# Side-chain swaps in a minibinder against dephospho-CoA kinase

The target was dephospho-CoA kinase from Negativicutes.

Target sequence: MYIVGLTGGIATGKSTVSAMLAELGAYIIDTDKIAHNLVLPGQPAFHAVVAHFGGGIVRSDGNLNREVLGEIIFKNPEERTCLERITHPFIEEQVNEDIKKGEELGYKLVVVDVPLLFEVGWQNRVDEVWVVYVDQKVQISRLIARNQLTYEQAQVRINAQLHVKEKAKQADVVIDNTLDTENTKKQVVSAWQDVCNRAQKLIVEKV

Starting binder: RKRVKFPGYEAARAARFMDVLLEWLREEGDPLYEEVYEAYENGDEKRLFGAINRVAKRMPERMRILLYWFFPDLQ

This is the structural model for those sequences.
């Protein structure tokens, strides 16, 4: 299986590019959705988290109290490490299972969507990295409009991530989503055609 | 109340975010603690988020963790 890691920055439009890839027939694994679903009530990861942190992190509706858990792990780096050690094996197992399902369906290439790919150190776990890029002025403007933030509020969110310009320098493919959707789609179609050819060549060489 | 509002967020969640942030800065002896506290209490939104942004530039990973756990829908 050839693995493309898809990432970007806050408000760069990675979901737009992901949707374009899906329309082109890409098999996509959404790691944020996986992580979210694994800690829903009744899931094995939910039970493991509650067993470690205690019932105080559970709301009356049965869901995790993200604010309480967030405060604990923010104040206690060792507890953050524990949470990661509990949850990461479940995430990795589910990603590996989804890759296997893609192979059984005949896919030769998978797109793994990892919003914080560089920040979590996944750049070495994929065959190539794609970054959805946008000019910083456009990034700020889109974030303000999307979440009804002030300029200063948007700056905090952007500066809490590795800047997308720096991510782009480390990418194998950059999709520039600064302009309109048609411009972005042309880049995605071209990049998709090229990566399908690279993946096909690599698979033949491994046989 | 005169405190800075967080548009688009539940007021209780925003208040808890600020409580955790202020406790963090106070415990670290961070020089921005007083500015963050005063700007928040006085409703000075531009000054508040300007100061928080300076914290984010110095400690982006810690700020990202805090933002993720209190405001996960902004990823």
């Amino acid at each position: 299986m050839y693995i493309v890691g898809l990432t970007g920055g806050i408000a760069t439009g990675k979901s737009t590019v992901s949707a374009m890839l899906a329309e082109l027939g890409a098999y996509i694994i959404d790691t944020d959705k996986i992580a979210h679903n694994l800690v829903l009530p009744g899931q094995p990861a939910f039970h493991a988290v509650v067993a470690h942190f205690g019932g105080g992190i559970v709301r009356s509706d049965g869901n995790l109290n993200r604010e309480v858990l967030g405060e604990i792990i923010f104040k206690n780096p060792e507890e953050r490490t524990c949470l990661e050690r509990i949850t990461h094996p479940f995430i990795e197992e589910q990603v590996n299972e989804d890759i296997k399902k893609g192979e059984e369906l005949g896919y030769k290439l998978v797109v793994v969507d990892v919003p914080l790919l560089f920040e979590v150190g996944w750049q070495n776990r994929v065959d190539e990295v794609w970054v959805v890029y946008v000019d910083q002025k456009v990034q700020i403007s889109r974030l303000i409009a999307r979440n009804q933030l002030t300029y200063e509020q948007a700056q905090v969110r952007i500066n809490a991530q590795l800047h997308v310009k720096e991510k782009a320098k480390q990418a194998d493919v950059v999709i520039d989503n600064t302009l309109d959707t048609e411009n972005t789609k042309k880049q995605v179609v071209s990049a998709w055609q090229d990566v399908c050819n690279r993946a096909q060549k690599l698979i033949v060489e491994k046989v | 109340r005169k405190r800075v509002k967080f548009p688009g967020y539940e007021a209780a969640r925003a208040a808890r975010f600020m409580d955790v942030l202020l406790e963090w800065l106070r415990e670290e002896g961070d020089p921005l603690y007083e500015e963050v506290y005063e700007a928040y209490e006085n409703g000075d939104e531009k000054r508040l988020f300007g100061a928080i942004n300076r914290v984010a530039k110095r400690m982006p990973e810690r700020m990202r963790i805090l933002l993720y756990w209190f405001f996960p829908d902004l990823q």

All structures and binding changes described here were predicted by computation, not observed in experiments.

(1) The first candidate applied N53→T + M63→F + Q75→Y to the starting binder, the initial reference. Binder N53 had touched target Q155 and V156 and hydrogen-bonded to N159, M63 had rested on target V156 and A160, and Q75 had made only glancing contact. As a variant of the reference, this was predicted to be a weaker binder. It could not be placed reliably on the target, and no single swap could be blamed.

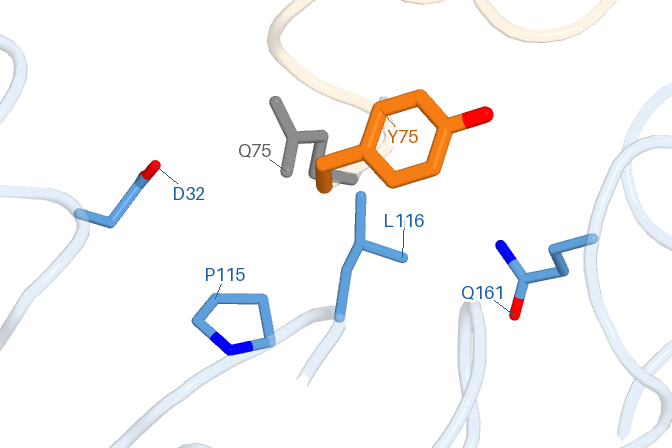
Binder swap Q75→Y, with the old side chain in gray, the new in orange, and target D32, P115, L116 and Q161 in blue. Here and below, any dashes link polar atoms that lie close in one sampled model; only those that persist from model to model count as bonds in the text.

(2) R13→L replaced an arginine in binder helix 1 that had formed a salt bridge with target E67. Introducing it was predicted to lower binding sharply. The binding mode was uncertain, but leucine cannot pair with a carboxylate, so the lost bridge was the likely cause.

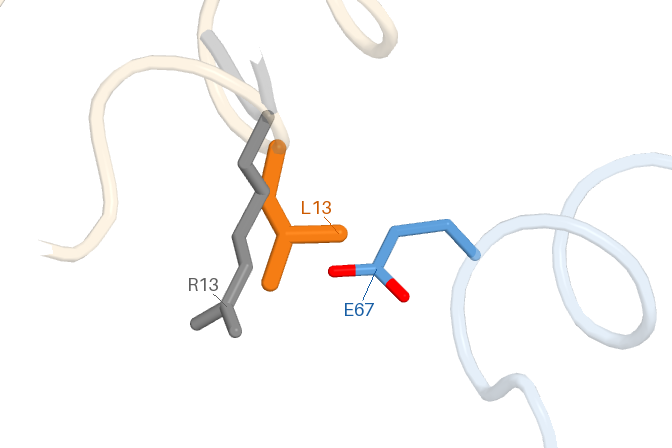
R13→L overlaid on the earlier pose, beside target E67.

(3) M63→W enlarged the binder helix 4 residue that had lain against target V156 and A160. Predicted affinity was far lower than that of the reference. No dependable pose emerged; a rigid indole may not have fitted where flexible methionine had.

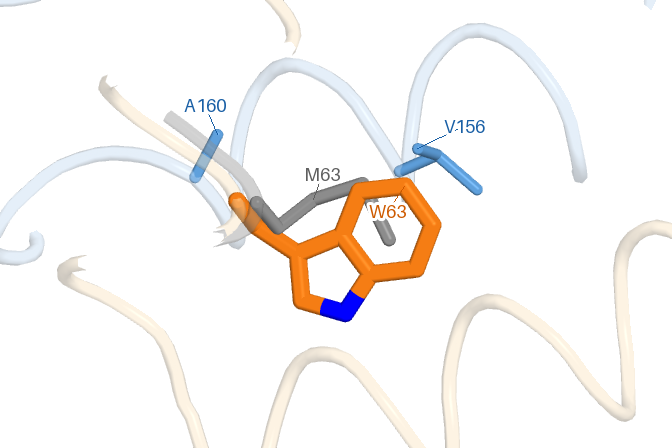
M63→W with target V156 and A160.

(4) V20→K altered binder helix 1 where valine had touched target E71 and F74. The predicted call was greatly reduced binding. The new contacts were unresolved, although a long, charged side chain was plausibly a poor partner for the target's phenyl ring.

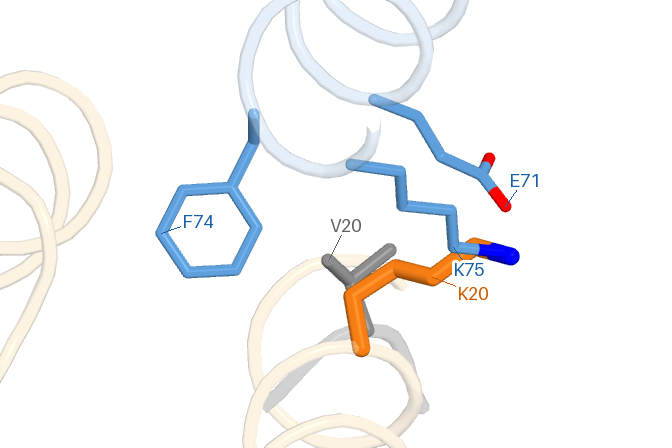
V20→K overlaid on the earlier pose, with target E71, F74 and K75.

(5) M63→Q + L74→V + Q75→G changed the same methionine and the binder's tail, where L74 had touched target N147 and R157 and Q75 had grazed the surface. In silico, affinity declined steeply relative to the reference. No reliable complex was obtained. Reduced nonpolar surface was a possible cause, but the swaps were not separated.

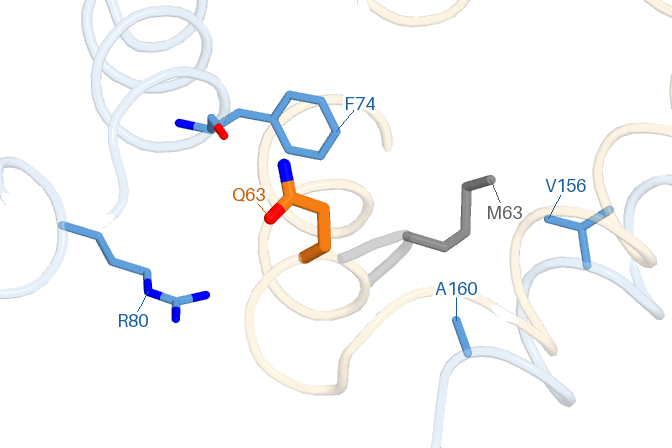
M63→Q overlaid on the earlier pose, with target F74, R80, V156 and A160.

(6) A56→V enlarged an alanine in binder helix 3 that had scarcely reached target V156 and N159. According to the prediction, this candidate bound far better, and it became the reference. V56 sat against target N159 and A160, suggesting that its branched side chain filled a gap beside the small alanine. Elsewhere, binder F49 gained contact with target V156 and binder W24 with target K75, while binder K57 and P60 lost their packing.

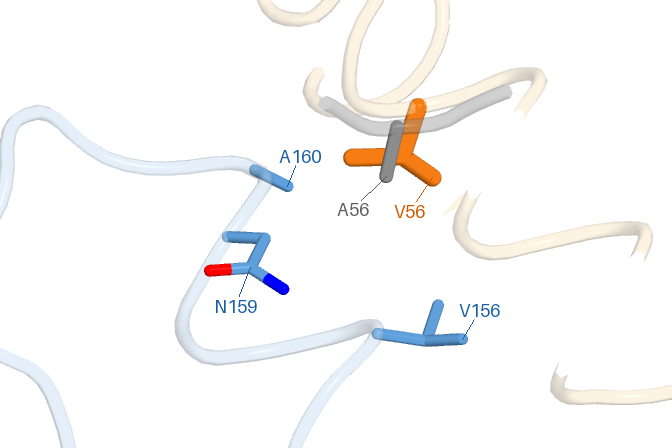
A56→V with target V156, N159 and A160.

(7) In P7→V + R16→F + V20→N, the binder's loop proline had hardly met the target, R16 had formed a salt bridge with target E71, and V20 had touched target E71 and F74. This variant of the reference was computed to be a much weaker binder. Its placement was uncertain. Losing both a charge pair and a nonpolar contact may have loosened helix 1 from the target.

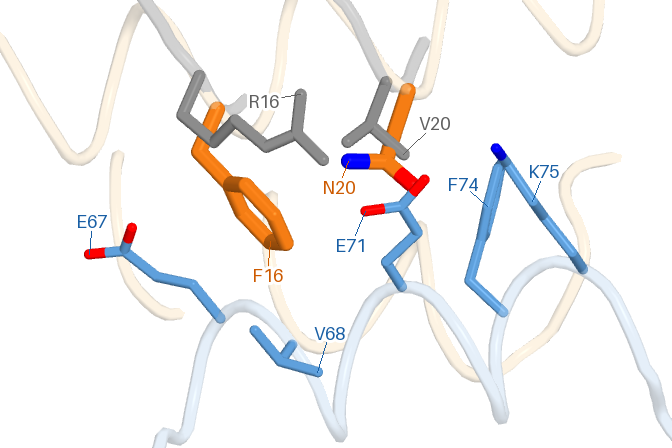
R16→F + V20→N overlaid on the earlier pose, near target E67, E71 and F74.

(8) R62→W replaced an arginine in binder helix 4 that had lain against target F74 and hydrogen-bonded to its backbone. Introducing tryptophan was expected to lower binding greatly. No trustworthy pose resulted; the ring presumably could not reproduce arginine's long reach to the backbone.

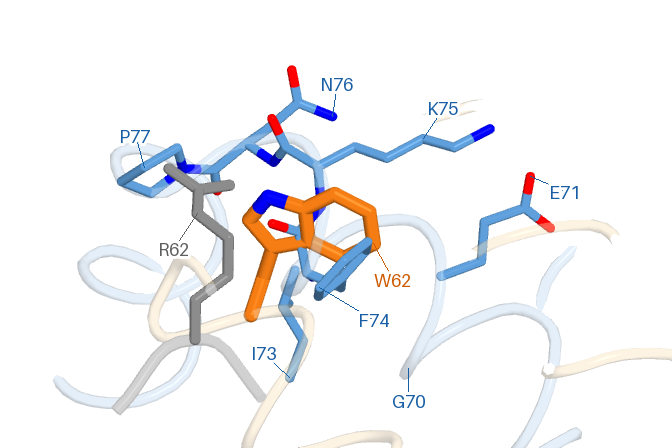
R62→W overlaid on the earlier pose, near target I73, F74 and K75.

(9) L74→F changed a binder tail residue that had no stable target contact in the current reference. Predicted affinity was higher, and the swap joined V56 in a new reference. Binder F74 lay against target R157, A160 and Q161, probably because the larger, flat ring spanned a surface that leucine covered poorly. The neighbouring binder D73 also gained a hydrogen bond to target N147.

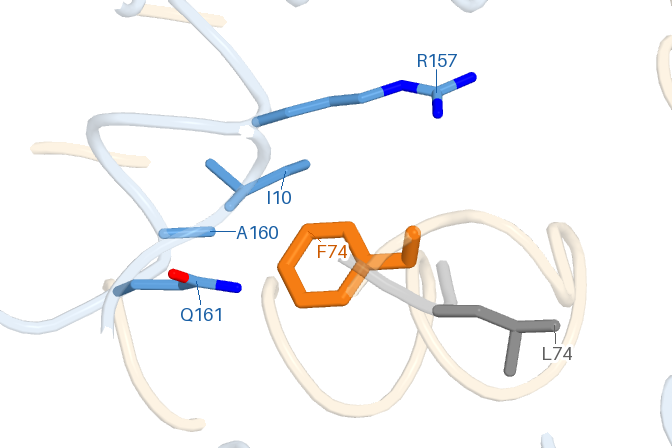
L74→F with the old binder overlaid on the new pose, among target I10, R157, A160 and Q161.

(10) Q75→E made the binder's terminal side chain, which had rested on target P115, acidic. The predicted call was essentially unchanged binding, and the swap was not kept. E75 still touched P115, formed a salt bridge with target K14 and made a backbone hydrogen bond to target R146. Repulsion from nearby target D113 and contacts lost elsewhere may have offset these gains.

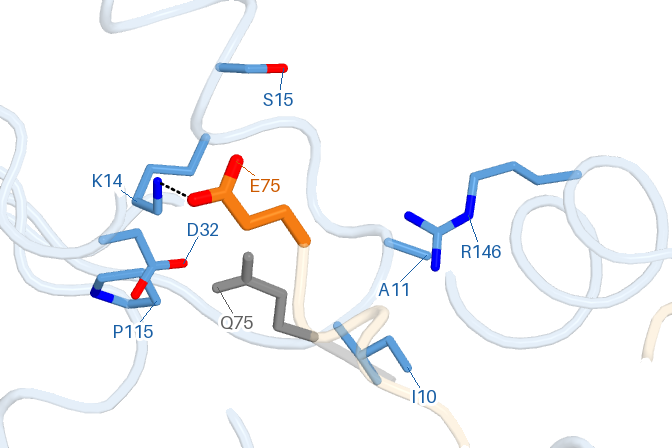
Q75→E near target K14, P115 and R146.

(11) W24→Y + F70→Y + F74→L changed three binder aromatics. W24 had touched target F74 and K75, F70 target E67, and binder F74 the target's R157, A160 and Q161. In silico, affinity fell far below that of the reference. Y24 lost target K75 and L74 retained only target R157, although Y70 added a hydrogen bond to the backbone of target E67. Reversing the tail swap probably contributed, as candidate 9 suggested, but the other swaps' shares were unknown.

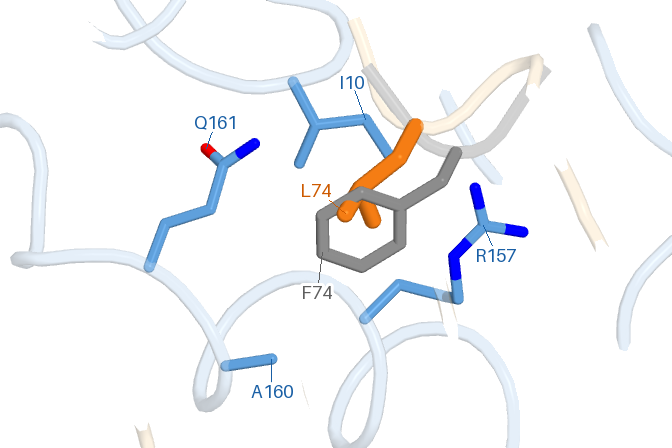
Binder F74→L with target I10, R157, A160 and Q161.

(12) L67→Y replaced a leucine in binder helix 4 that had touched target V156. According to the prediction, the candidate bound far worse than the reference. Its pose was unresolved, so contacts offered no explanation.

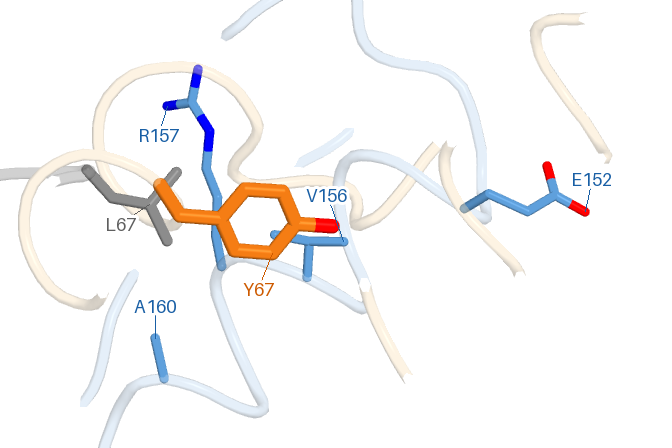
L67→Y overlaid on the earlier pose, with target E152, V156, R157 and A160.

(13) R16→V + E45→G + I65→K spanned three binder helices. R16 had paired with target E71, E45 had hydrogen-bonded to target T150 near the like-charged E152, and I65 had nestled against target I73, F74 and R80. The variant was modelled as a much weaker binder than the reference, without a reliable pose. Lost polar contacts, glycine in a helix, or lysine beside target R80 could each have contributed.

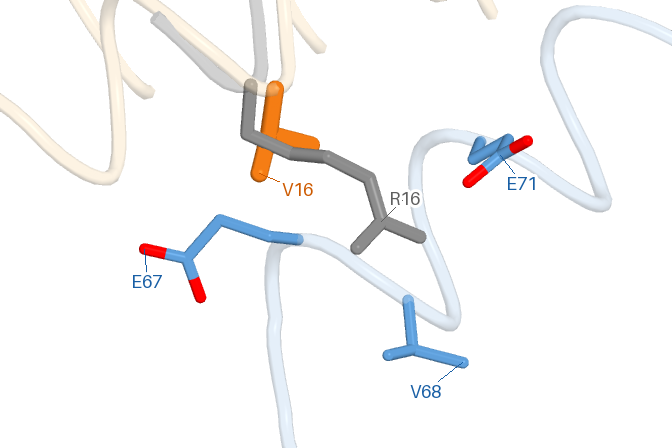
R16→V overlaid on the earlier pose, with target E67, V68 and E71.

(14) W24→Y + R62→V + F70→H changed two binder residues that had met target F74 and a phenylalanine that had met target E67. Introducing these swaps was predicted to lower binding severely. The complex was poorly defined; weakened packing around target F74 was a plausible cause, though not an isolated one.

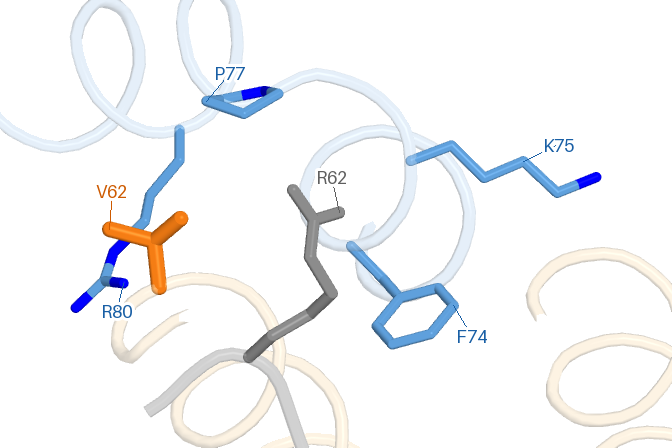
R62→V overlaid on the earlier pose, with target F74, K75, P77 and R80.

(15) In Y9→Q + P60→R + L67→Y, binder loop residue Y9 had touched and hydrogen-bonded to target R157. In helix 4, P60 had only brushed target N159 and A160, and L67 had touched target V156. Predicted affinity was higher than that of the reference, and all three swaps were kept. R60 hydrogen-bonded to the backbone of target N159 and lay along A160 and Q161, while Y67 met target V156 and R157. Q9 made no lasting contact, but target R157 gained a salt bridge with binder E10 and packing from binder F71. Binder R16 switched from target E71 to E67. Since L67→Y alone had fared badly, its effect appeared to depend on context. Removing Y9 may have freed room around target R157, or R60 may have compensated.

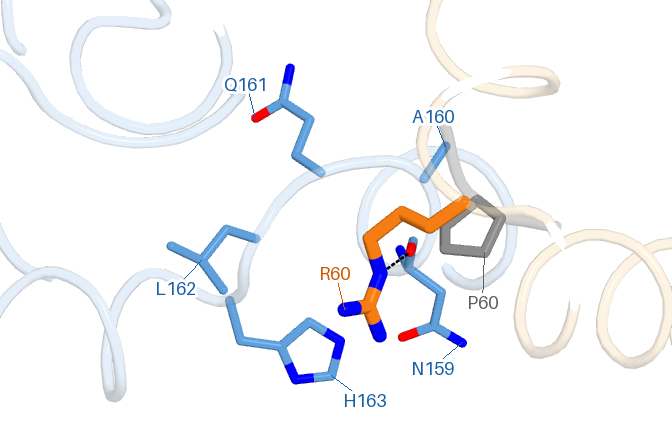
P60→R near target N159, A160 and Q161.

Candidate 15 was the best design overall, carrying Y9→Q + A56→V + P60→R + L67→Y + L74→F. Its interface was modelled with confidence, and it was predicted to bind far better than the start.

Final binder: RKRVKFPGQEAARAARFMDVLLEWLREEGDPLYEEVYEAYENGDEKRLFGAINRVVKRMRERMRILYYWFFPDFQ

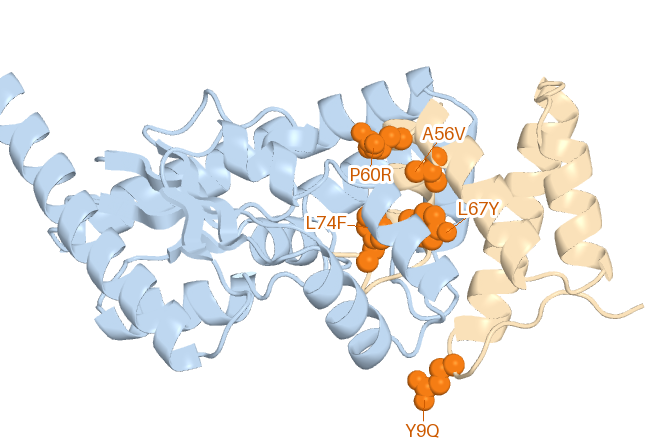
The final complex, with the target in pale blue, the binder in pale orange, and side chains differing from the start as orange spheres.

Against target residues 156–161, the predictions favored added nonpolar bulk where the binder had made little contact: a compact valine at 56 and an aromatic ring at 74, each supported by a single swap. Binder R60 and Y67 were favored only as a set with Q9. Against target residues 66–80, they favored retaining binder R13 for the charge of target E67, and nonpolar V20 and hydrogen-bonding R62 around target F74. Binder W24, F49, I65 and W69 also carried modelled packing but were never varied individually. The changes to avoid were removing the charge at binder position 13, lysine at 20, tryptophan at 62 or 63, and tyrosine at 67 on its own. A new salt bridge at 75, made beside a like charge, brought no predicted gain.